Target, an acyl dehydratase from Solihabitans fulvus (possibly a single domain of it): MTSLHGVVAVGLVSTCSRTYTDDDVTRFCALVGRSARPLPEFLPYLMVIAPLVGLSAELNCLPTRMTWSVARPVRRDETLIAEVEVTRVDPAGDRVRIAFDALVRCDTDVVVEGHSTGVLLA

Starting minibinder, 85 residues: MERKKVLVSYELMVIIVRLKYNPDDKNIVYDIDFEDIIEEYEKEPDAEKLLEKLRKKAVKRLKKEGFKNATLEDLKKADKFWEFI

Co-folded model of the target and the binder:
Amino acid sequence: MTSLHGVVAVGLVSTCSRTYTDDDVTRFCALVGRSARPLPEFLPYLMVIAPLVGLSAELNCLPTRMTWSVARPVRRDETLIAEVEVTRVDPAGDRVRIAFDALVRCDTDVVVEGHSTGVLLA
Amino acid sequence: MERKKVLVSYELMVIIVRLKYNPDDKNIVYDIDFEDIIEEYEKEPDAEKLLEKLRKKAVKRLKKEGFKNATLEDLKKADKFWEFI
């Protein structure tokens, strides 16, 4: 195995898990100026960021395009699992472009689905 | 701030402004002009200065996309989103 900055392959995965407590949801709603009722739909977007940051840090990758959709808001005290997987690696000219699929779920219930692209920095 | 986080912070800035002005949007689609962003990333070693440059670009971009009330202060709020990541 070469160094992490020299290894990127289709199938590479980054995974994160987090529970958003009632206090977390309340603090998040206060931050964005929204009522905690209904529960905010955009908290699950942030769950996708965690595994993407992990991949970006290890690969020196810049995410550049994102398409995400949220099926539902987070429920209080729900444990979410976020997973990002490299699905394509395209050497093109002087840069390498990569694609990721993203999924956030609770058990088998899909909460966020999406994909992103990025570029490896020198 | 770590340089690796600067570009994620740019993404968070764009997301928070879109959600502020379109709060019921269940779909987020955006593109970064990565060529311009990569040049700024490579030219500016100071992460705080880099982030400030990107905030100004984000405000201009968001206003061109129709978010005319977007402000620099809106973009700075994204720093607090790290608490929930």
């Amino acid at each position: 195995m070469t160094s992490l900055h020299g290894v990127v392959a289709v199938g590479l995965v980054s995974t994160c898990s987090r529970t958003y407590t009632d206090d977390d949801v309340t603090r998040f709603c206060a931050l964005v100026g929204r009522s905690a009722r209904p529960l905010p739909e955009f908290l699950p977007y942030l769950m996708v960021i965690a595994p993407l940051v992990g991949l970006s840090a290890e690969l020196n990758c810049l995410p550049t395009r994102m398409t995400w959709s949220v099926a539902r808001p987070v429920r209080r005290d729900e444990t979410l699992i976020a997973e990002v997987e490299v699905t394509r690696v395209d050497p093109a000219g002087d840069r390498v472009r990569i694609a990721f699929d993203a999924l956030v779920r609770c058990d088998t219930d899909v909460v966020v689905e999406g994909h992103s692209t990025g570029v490896l920095l020198a | 701030m770590e340089r690796k986080k600067v570009l994620v912070s740019y993404e968070l800035m764009v997301i928070i402004v879109r959600l502020k002005y379109n709060p019921d949007d269940k779909n987020i689609v955006y593109d970064i002009d990565f060529e311009d962003i990569i040049e700024e990333y490579e030219k500016e070693p100071d992460a705080e200065k880099l982030l400030e440059k990107l905030r100004k670009k984000a405000v201009k971009r968001l206003k061109k996309e129709g978010f005319k009330n977007a402000t620099l202060e809106d973009l700075k709020k994204a720093d607090k989103f790290w608490e929930f990541i």

The site combined a largely hydrophobic helical surface of the target (F28, L31, V32, F42, L46, I49) with a strand running through M66 and W68 and a flank bearing R95, R97 and L121. Binder helices 1 and 4 faced the helical surface, strand 1 paired with the target strand, and helix 2 covered the flank. All structures and binding outcomes here were predicted by computation, and none was measured. Each candidate was made from, and compared with, the best design so far, called the parent. Swap positions refer to the binder.

## Candidate 1

Carrying Y to F at position 30, the binder was predicted to bind about as well as the parent. Both residues lay against target M66 and formed a backbone hydrogen bond with it, suggesting that the hydroxyl added little to this strand pairing. The swap was not kept.

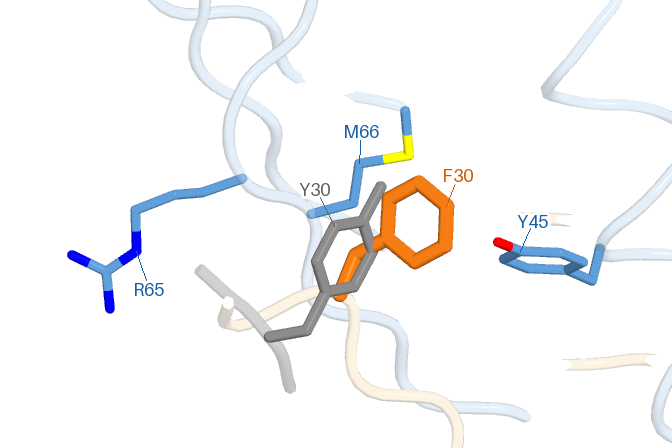
Y to F at position 30 near target Y45, R65 and M66, with the old side chain gray, the new one orange and target residues blue. Only one of the repeated predictions is pictured each time, with dashes for its possible hydrogen bonds; a bond that most other predictions lack is treated as absent in the text.

## Candidate 2

With I to F at position 16, the modelled hold on the target tightened. In helix 1, I16 had made no consistent contact, whereas F16 reached target L31 and V32. The longer aromatic side chain probably covered hydrophobic surface that isoleucine could not reach. This candidate became the parent.

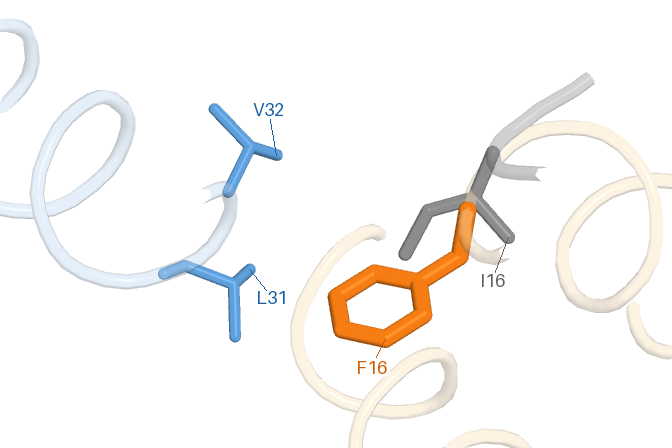
I to F at position 16 beside target L31 and V32.

## Candidate 3

In silico, L to A at position 19 lowered affinity sharply. L19, in helix 1, had rested against target F42, and the variant could not be placed on the target with confidence. Lost hydrophobic contact was a plausible cause in this background, though no reliable structure could confirm it. The parent was retained.

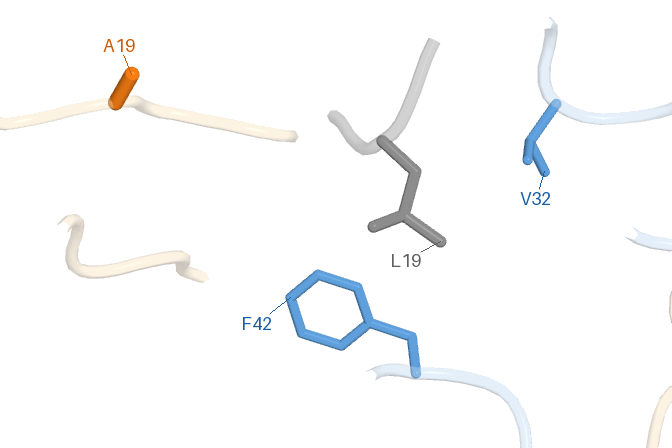
L to A at position 19 near target V32 and F42, with the variant superimposed on the earlier design's pose.

## Candidate 4

For V to D at position 29 together with F to A at position 34, predicted affinity fell below the parent's. In strand 1, D29 exchanged valine's contact with target T67 for a salt bridge to R65. In helix 2, A34 still touched target T64, but the binder shifted, losing contacts that included binder F16 with target L31. Neither swap could be blamed individually, and the pair was dropped.

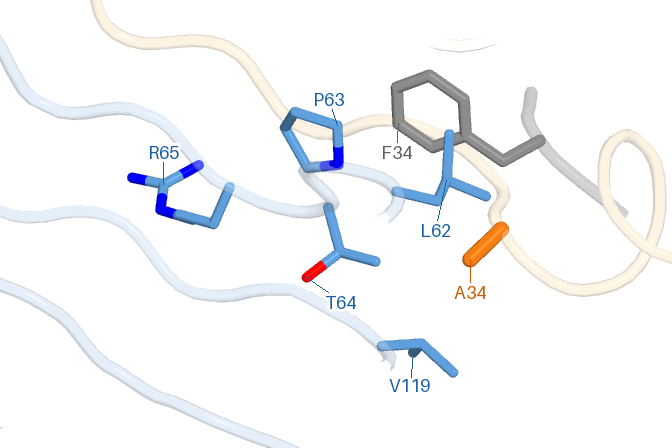
F to A at position 34 among target L62, P63, T64, R65 and V119.

## Candidate 5

The modelled interaction benefited from E to L at position 11 combined with L to A at position 19. E11 had lacked a stable contact in the parent, whereas L11 settled against target I49 and M66, a nonpolar patch better suited to leucine than to a carboxylate. A19 still met target F42, while binder R18 gained contact with F42 and binder K20 with target V32 and R34.

Candidate 3 differed only at position 11, so leucine there evidently rescued the alanine variant. Whether A19 itself helped remained unknown. Both swaps were carried forward.

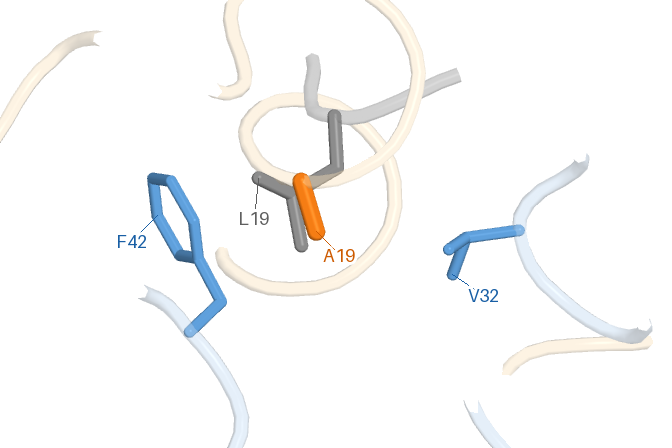
L to A at position 19 beside target V32 and F42.

## Candidate 6

Carrying K to M at position 20, the binder showed weaker predicted binding. K20, in helix 1, had touched target V32 and formed a backbone-mediated hydrogen bond with R34. M20 met target F42 instead, and binder F16 and R18 lost contact with target L31 and F42, respectively. The new hydrophobic contact apparently did not repay these losses, and K20 was kept.

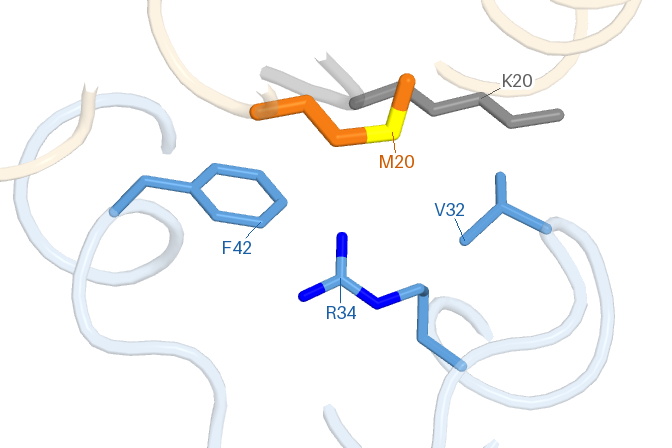
K to M at position 20 near target V32, R34 and F42.

## Candidate 7

With Y to T at position 30, the computed hold on the target stayed about the same. Threonine gave up the ring's contacts with target T64 and R65 but preserved both packing and backbone pairing with M66. Together with candidate 1, this suggested that the backbone mattered more here than the ring. The parent stood.

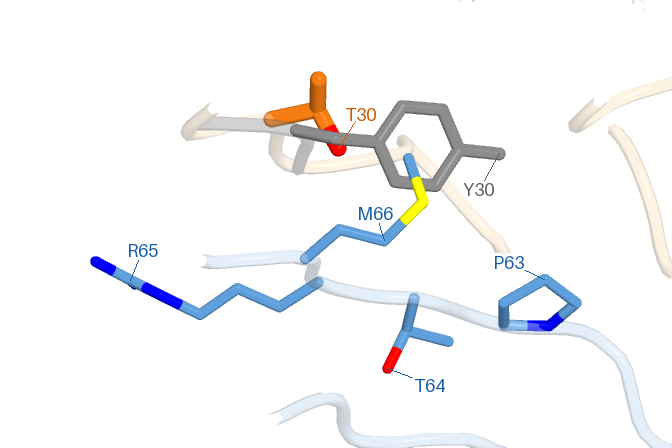
Y to T at position 30 alongside target P63, T64, R65 and M66.

## Candidate 8

In silico, E to D at position 83 left affinity essentially unaltered. Both acidic residues, in helix 4, formed a salt bridge with target R27 and a hydrogen bond from their backbone to R18. The flexible arginine presumably accommodated the shorter side chain. The swap was not adopted.

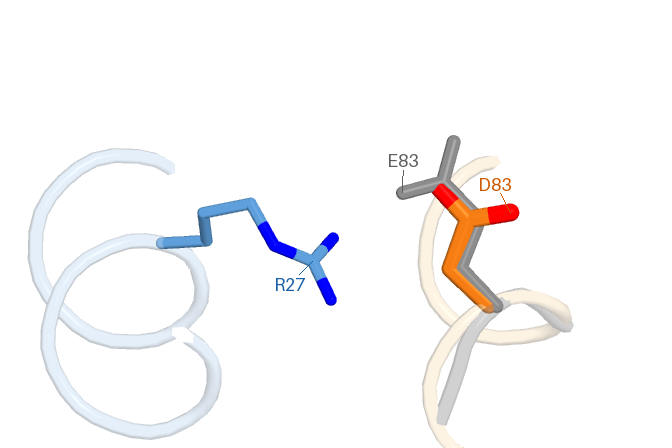
E to D at position 83 opposite target R27.

## Candidate 9

For F to W at position 81, predicted affinity was greatly diminished. Tryptophan touched the same target residues as phenylalanine: F28, L31, V32 and L46. Nearby, however, binder F84 lost contact with target Y20, and binder I85 with target I49. The bulkier ring may have crowded the pocket and disturbed the seating of helix 4. F81 was retained.

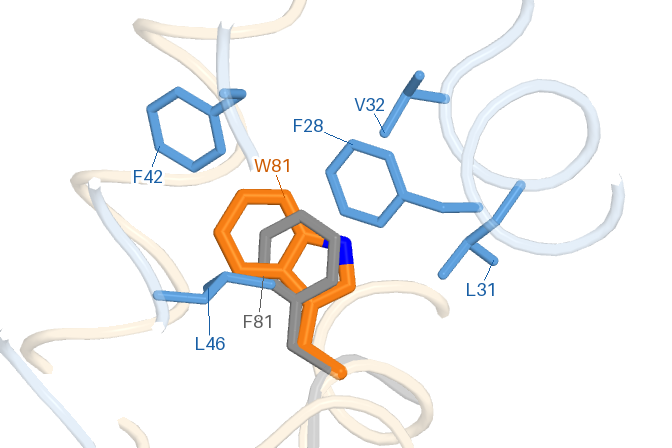
F to W at position 81 among target F28, L31, V32, F42 and L46.

## Candidate 10

The modelled interaction suffered badly with I to R at position 85. The terminal isoleucine had nestled against target L46, I49 and A50, whereas arginine only grazed R18, A50, P51 and G54. The binder shifted, and its L11 and L12 lost target I49. A long, charged side chain was probably ill suited to this hydrophobic recess, and the swap was discarded.

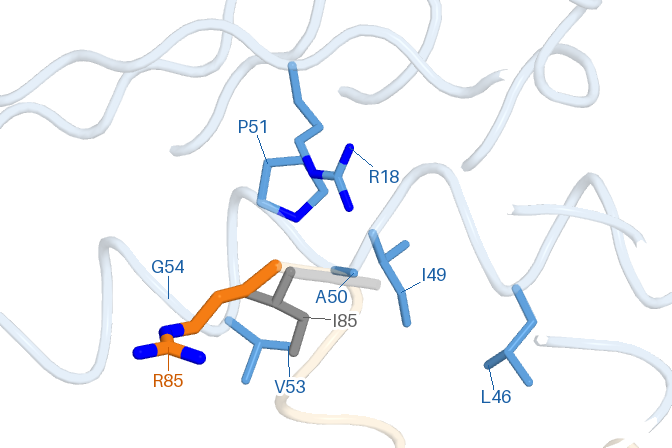
I to R at position 85 near target R18, L46, I49, A50 and G54.

## Candidate 11

Carrying Y to F at position 41, the binder was about unchanged in predicted binding. This helix 2 residue lost its hydrogen bond to target N60 but kept its ring against L121. The hydroxyl therefore seemed dispensable, although new contacts between binder Y30 and target P63 may have compensated. The parent was unchanged.

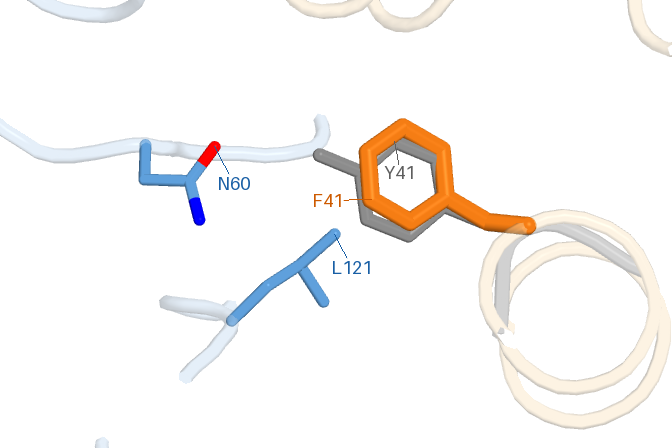
Y to F at position 41 beside target N60 and L121.

## Candidate 12

With I to V at position 85, the predicted grip on the target held. Valine no longer reached target L46, but it retained I49 and A50, and its backbone hydrogen-bonded to R18. Set against candidate 10, this suggested that the recess tolerated a smaller branched hydrophobe far better than arginine. I85 stayed in place.

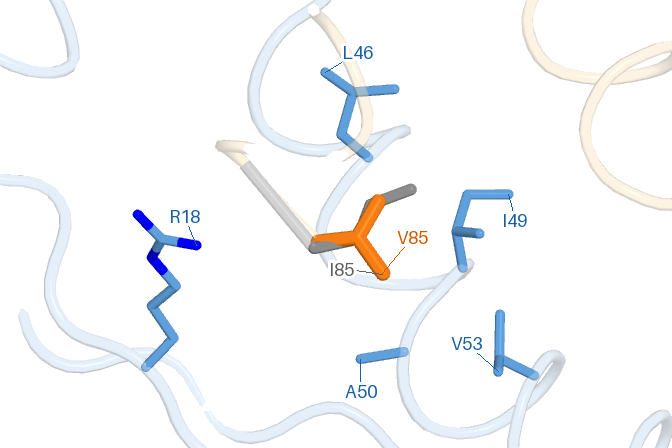
I to V at position 85 near target R18, L46, I49, A50 and V53.

## Candidate 13

In silico, A to V at position 19 had little effect on affinity. Valine added target V32 to the existing F42 contact, but binder K20 lost V32 and binder R18 lost F42. The extra bulk seemed to redistribute contacts among neighbours without a net gain, and A19 remained.

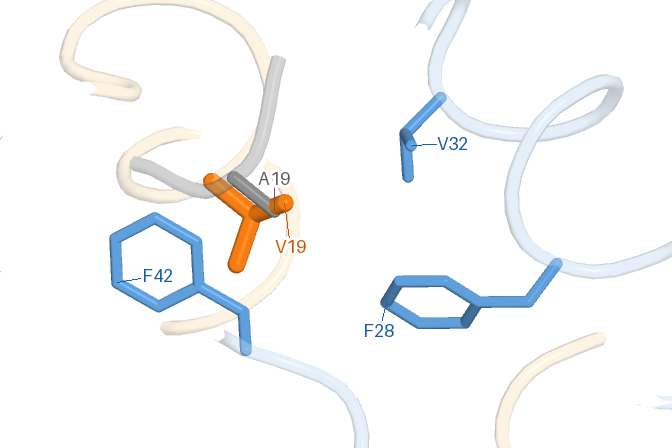
A to V at position 19 facing target F28, V32 and F42.

## Candidate 14

For K to R at position 77, computed affinity remained at about the parent's level. Lysine, in helix 4, had only brushed target L31, whereas arginine lay against it and hydrogen-bonded to its backbone. A bond at the rim of the interface may have been worth little in competition with water. The swap was not kept.

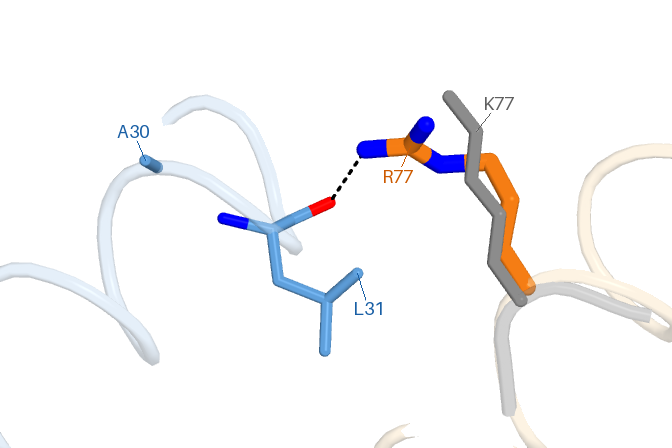
K to R at position 77 next to target A30 and L31.

## Candidate 15

The modelled interaction was largely unaffected by I to Y at position 28. Tyrosine exchanged a side-chain contact with target F42 for one with W68, while keeping Y45 and the backbone hydrogen bond to W68. This aromatic surface apparently accepted either side chain with the strand pairing intact. The parent was retained.

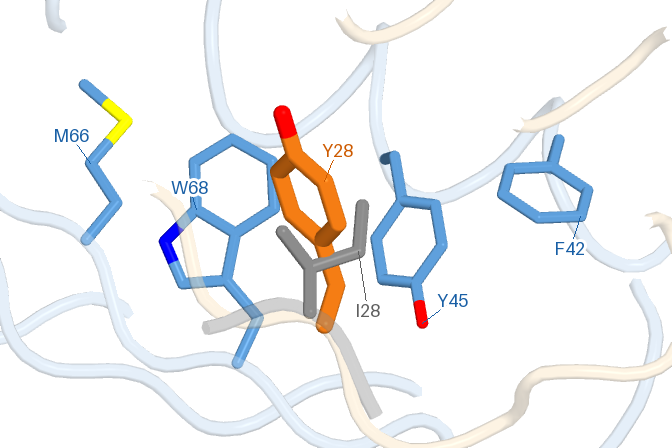
I to Y at position 28 among target F42, Y45, M66 and W68.

## Candidate 16

Carrying Y to L at position 21 and E to I at position 42, the binder was predicted to bind less well. Y21 had only skimmed target R34, and L21 found no lasting partner. In helix 2, I42 could not replace the salt bridge from E42 to target R95, and binder K20 also lost its hydrogen bond to target R34. The missing charge pair may have contributed, but the swaps were not tested separately. Both were dropped.

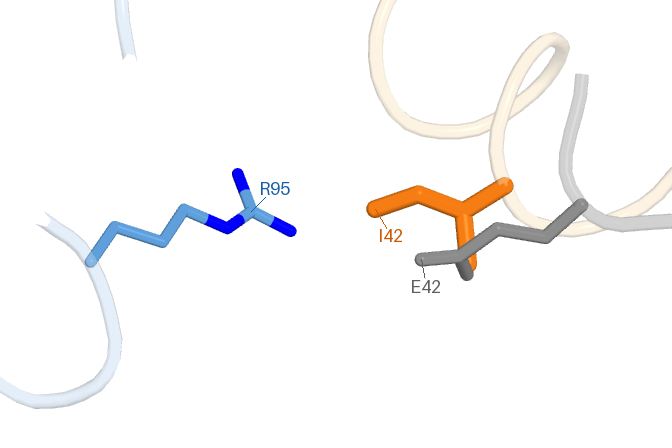
E to I at position 42 opposite target R95.

## Candidate 17

With V to D at position 29 alone, the predicted hold on the target tightened. Both residues made only glancing contact with target M66 and T67, so local contacts did not explain the gain. Elsewhere, binder V8 gained target I49 and P63, and binder N27 gained target S69, while some other contacts lapsed.

This candidate became the parent. The same swap had been part of candidate 4, whose decline might therefore have reflected alanine at position 34 or the different parent.

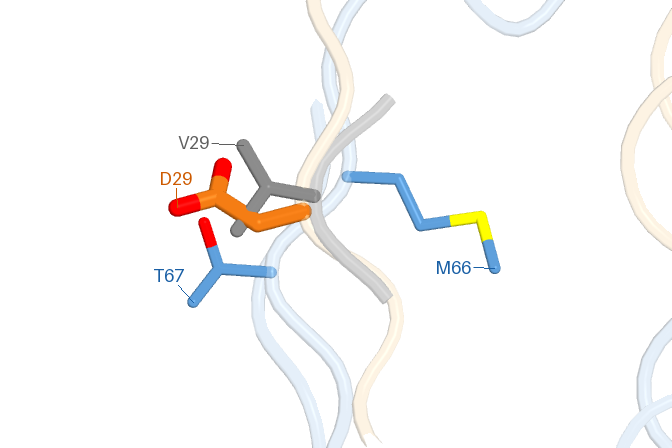
V to D at position 29 beside target M66 and T67.

## Candidate 18

In silico, E to Q at position 35 made little difference to affinity. The neutral amide gave up a salt bridge from helix 2 to target R95 and scarcely met that residue, while binder K20 regained target V32. This charge pair appeared to be expendable, perhaps because it was exposed to water. The swap was not adopted.

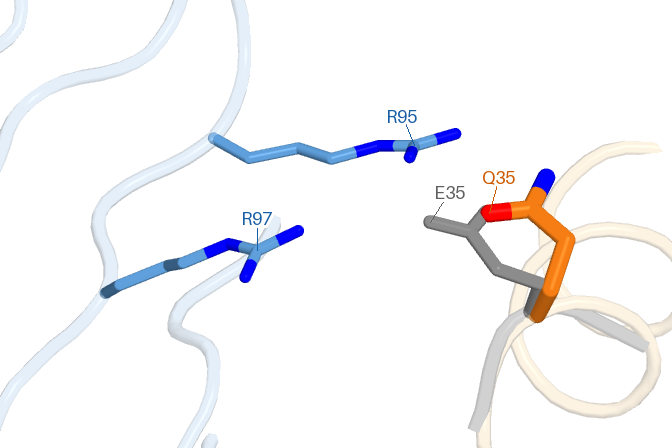
E to Q at position 35 near target R95 and R97.

## Candidate 19

For D to A at position 29, predicted affinity declined from the parent's. Alanine was as loosely associated with target M66 and T67 as aspartate had been, but the contacts gained by binder V8 and N27 in candidate 17 disappeared. Aspartate thus outperformed both valine and alanine, possibly by indirectly influencing how the binder sat. D29 was kept.

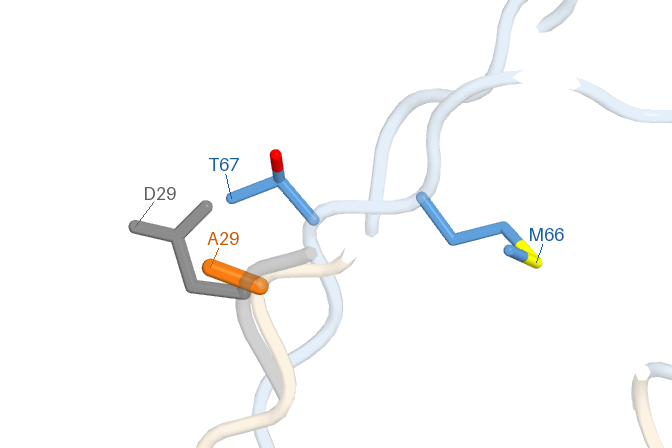
D to A at position 29 beside target M66 and T67.

## Final design and target preferences

The best design overall was candidate 17: MERKKVLVSYLLMVIFVRAKYNPDDKNIDYDIDFEDIIEEYEKEPDAEKLLEKLRKKAVKRLKKEGFKNATLEDLKKADKFWEFI

It carried E to L at position 11, I to F at 16, L to A at 19 and V to D at 29. Its modelled interface was confident, and it was predicted to bind far better than the starting design.

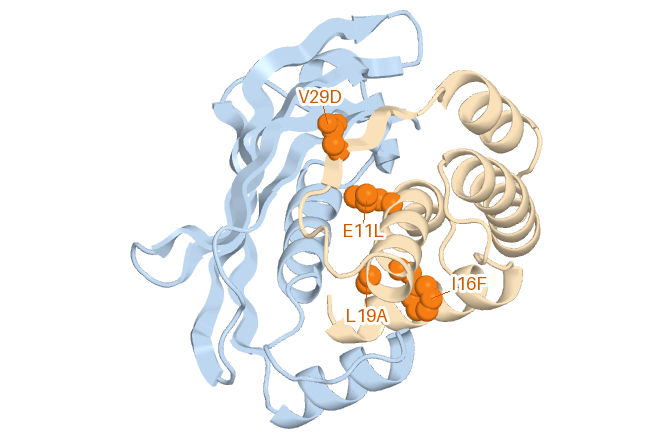
The final complex, with the target pale blue, the binder pale orange and side chains differing from the start shown as orange spheres.

The predictions favored hydrophobic coverage of the target's helical surface, with side chains sized to fit. In binder helix 1, this meant leucine at position 11 against target I49 and M66, and phenylalanine at 16 against L31 and V32. With L11 present, alanine or valine sufficed at 19. At the binder's C-terminal end, the models favored phenylalanine at 81, in the pocket of target F28, L31, V32 and L46, and isoleucine or valine at 85, against I49 and A50. Binder F84 also made extensive contact but was never varied.

Along the strand, backbone pairing with target M66 and W68 persisted through the side-chain changes at binder positions 30 and 28, while position 29 favored aspartate for reasons that remained unclear. Individual polar contacts at 35, 41 and 77 made little predicted difference, and either acid served at 83.

The predictions argued most strongly against tryptophan at 81, arginine at 85, and alanine at 19 without leucine at 11. They also disfavored methionine at 20 and alanine at 29, while the swaps at 21, 34 and 42 were suspect only as members of pairs.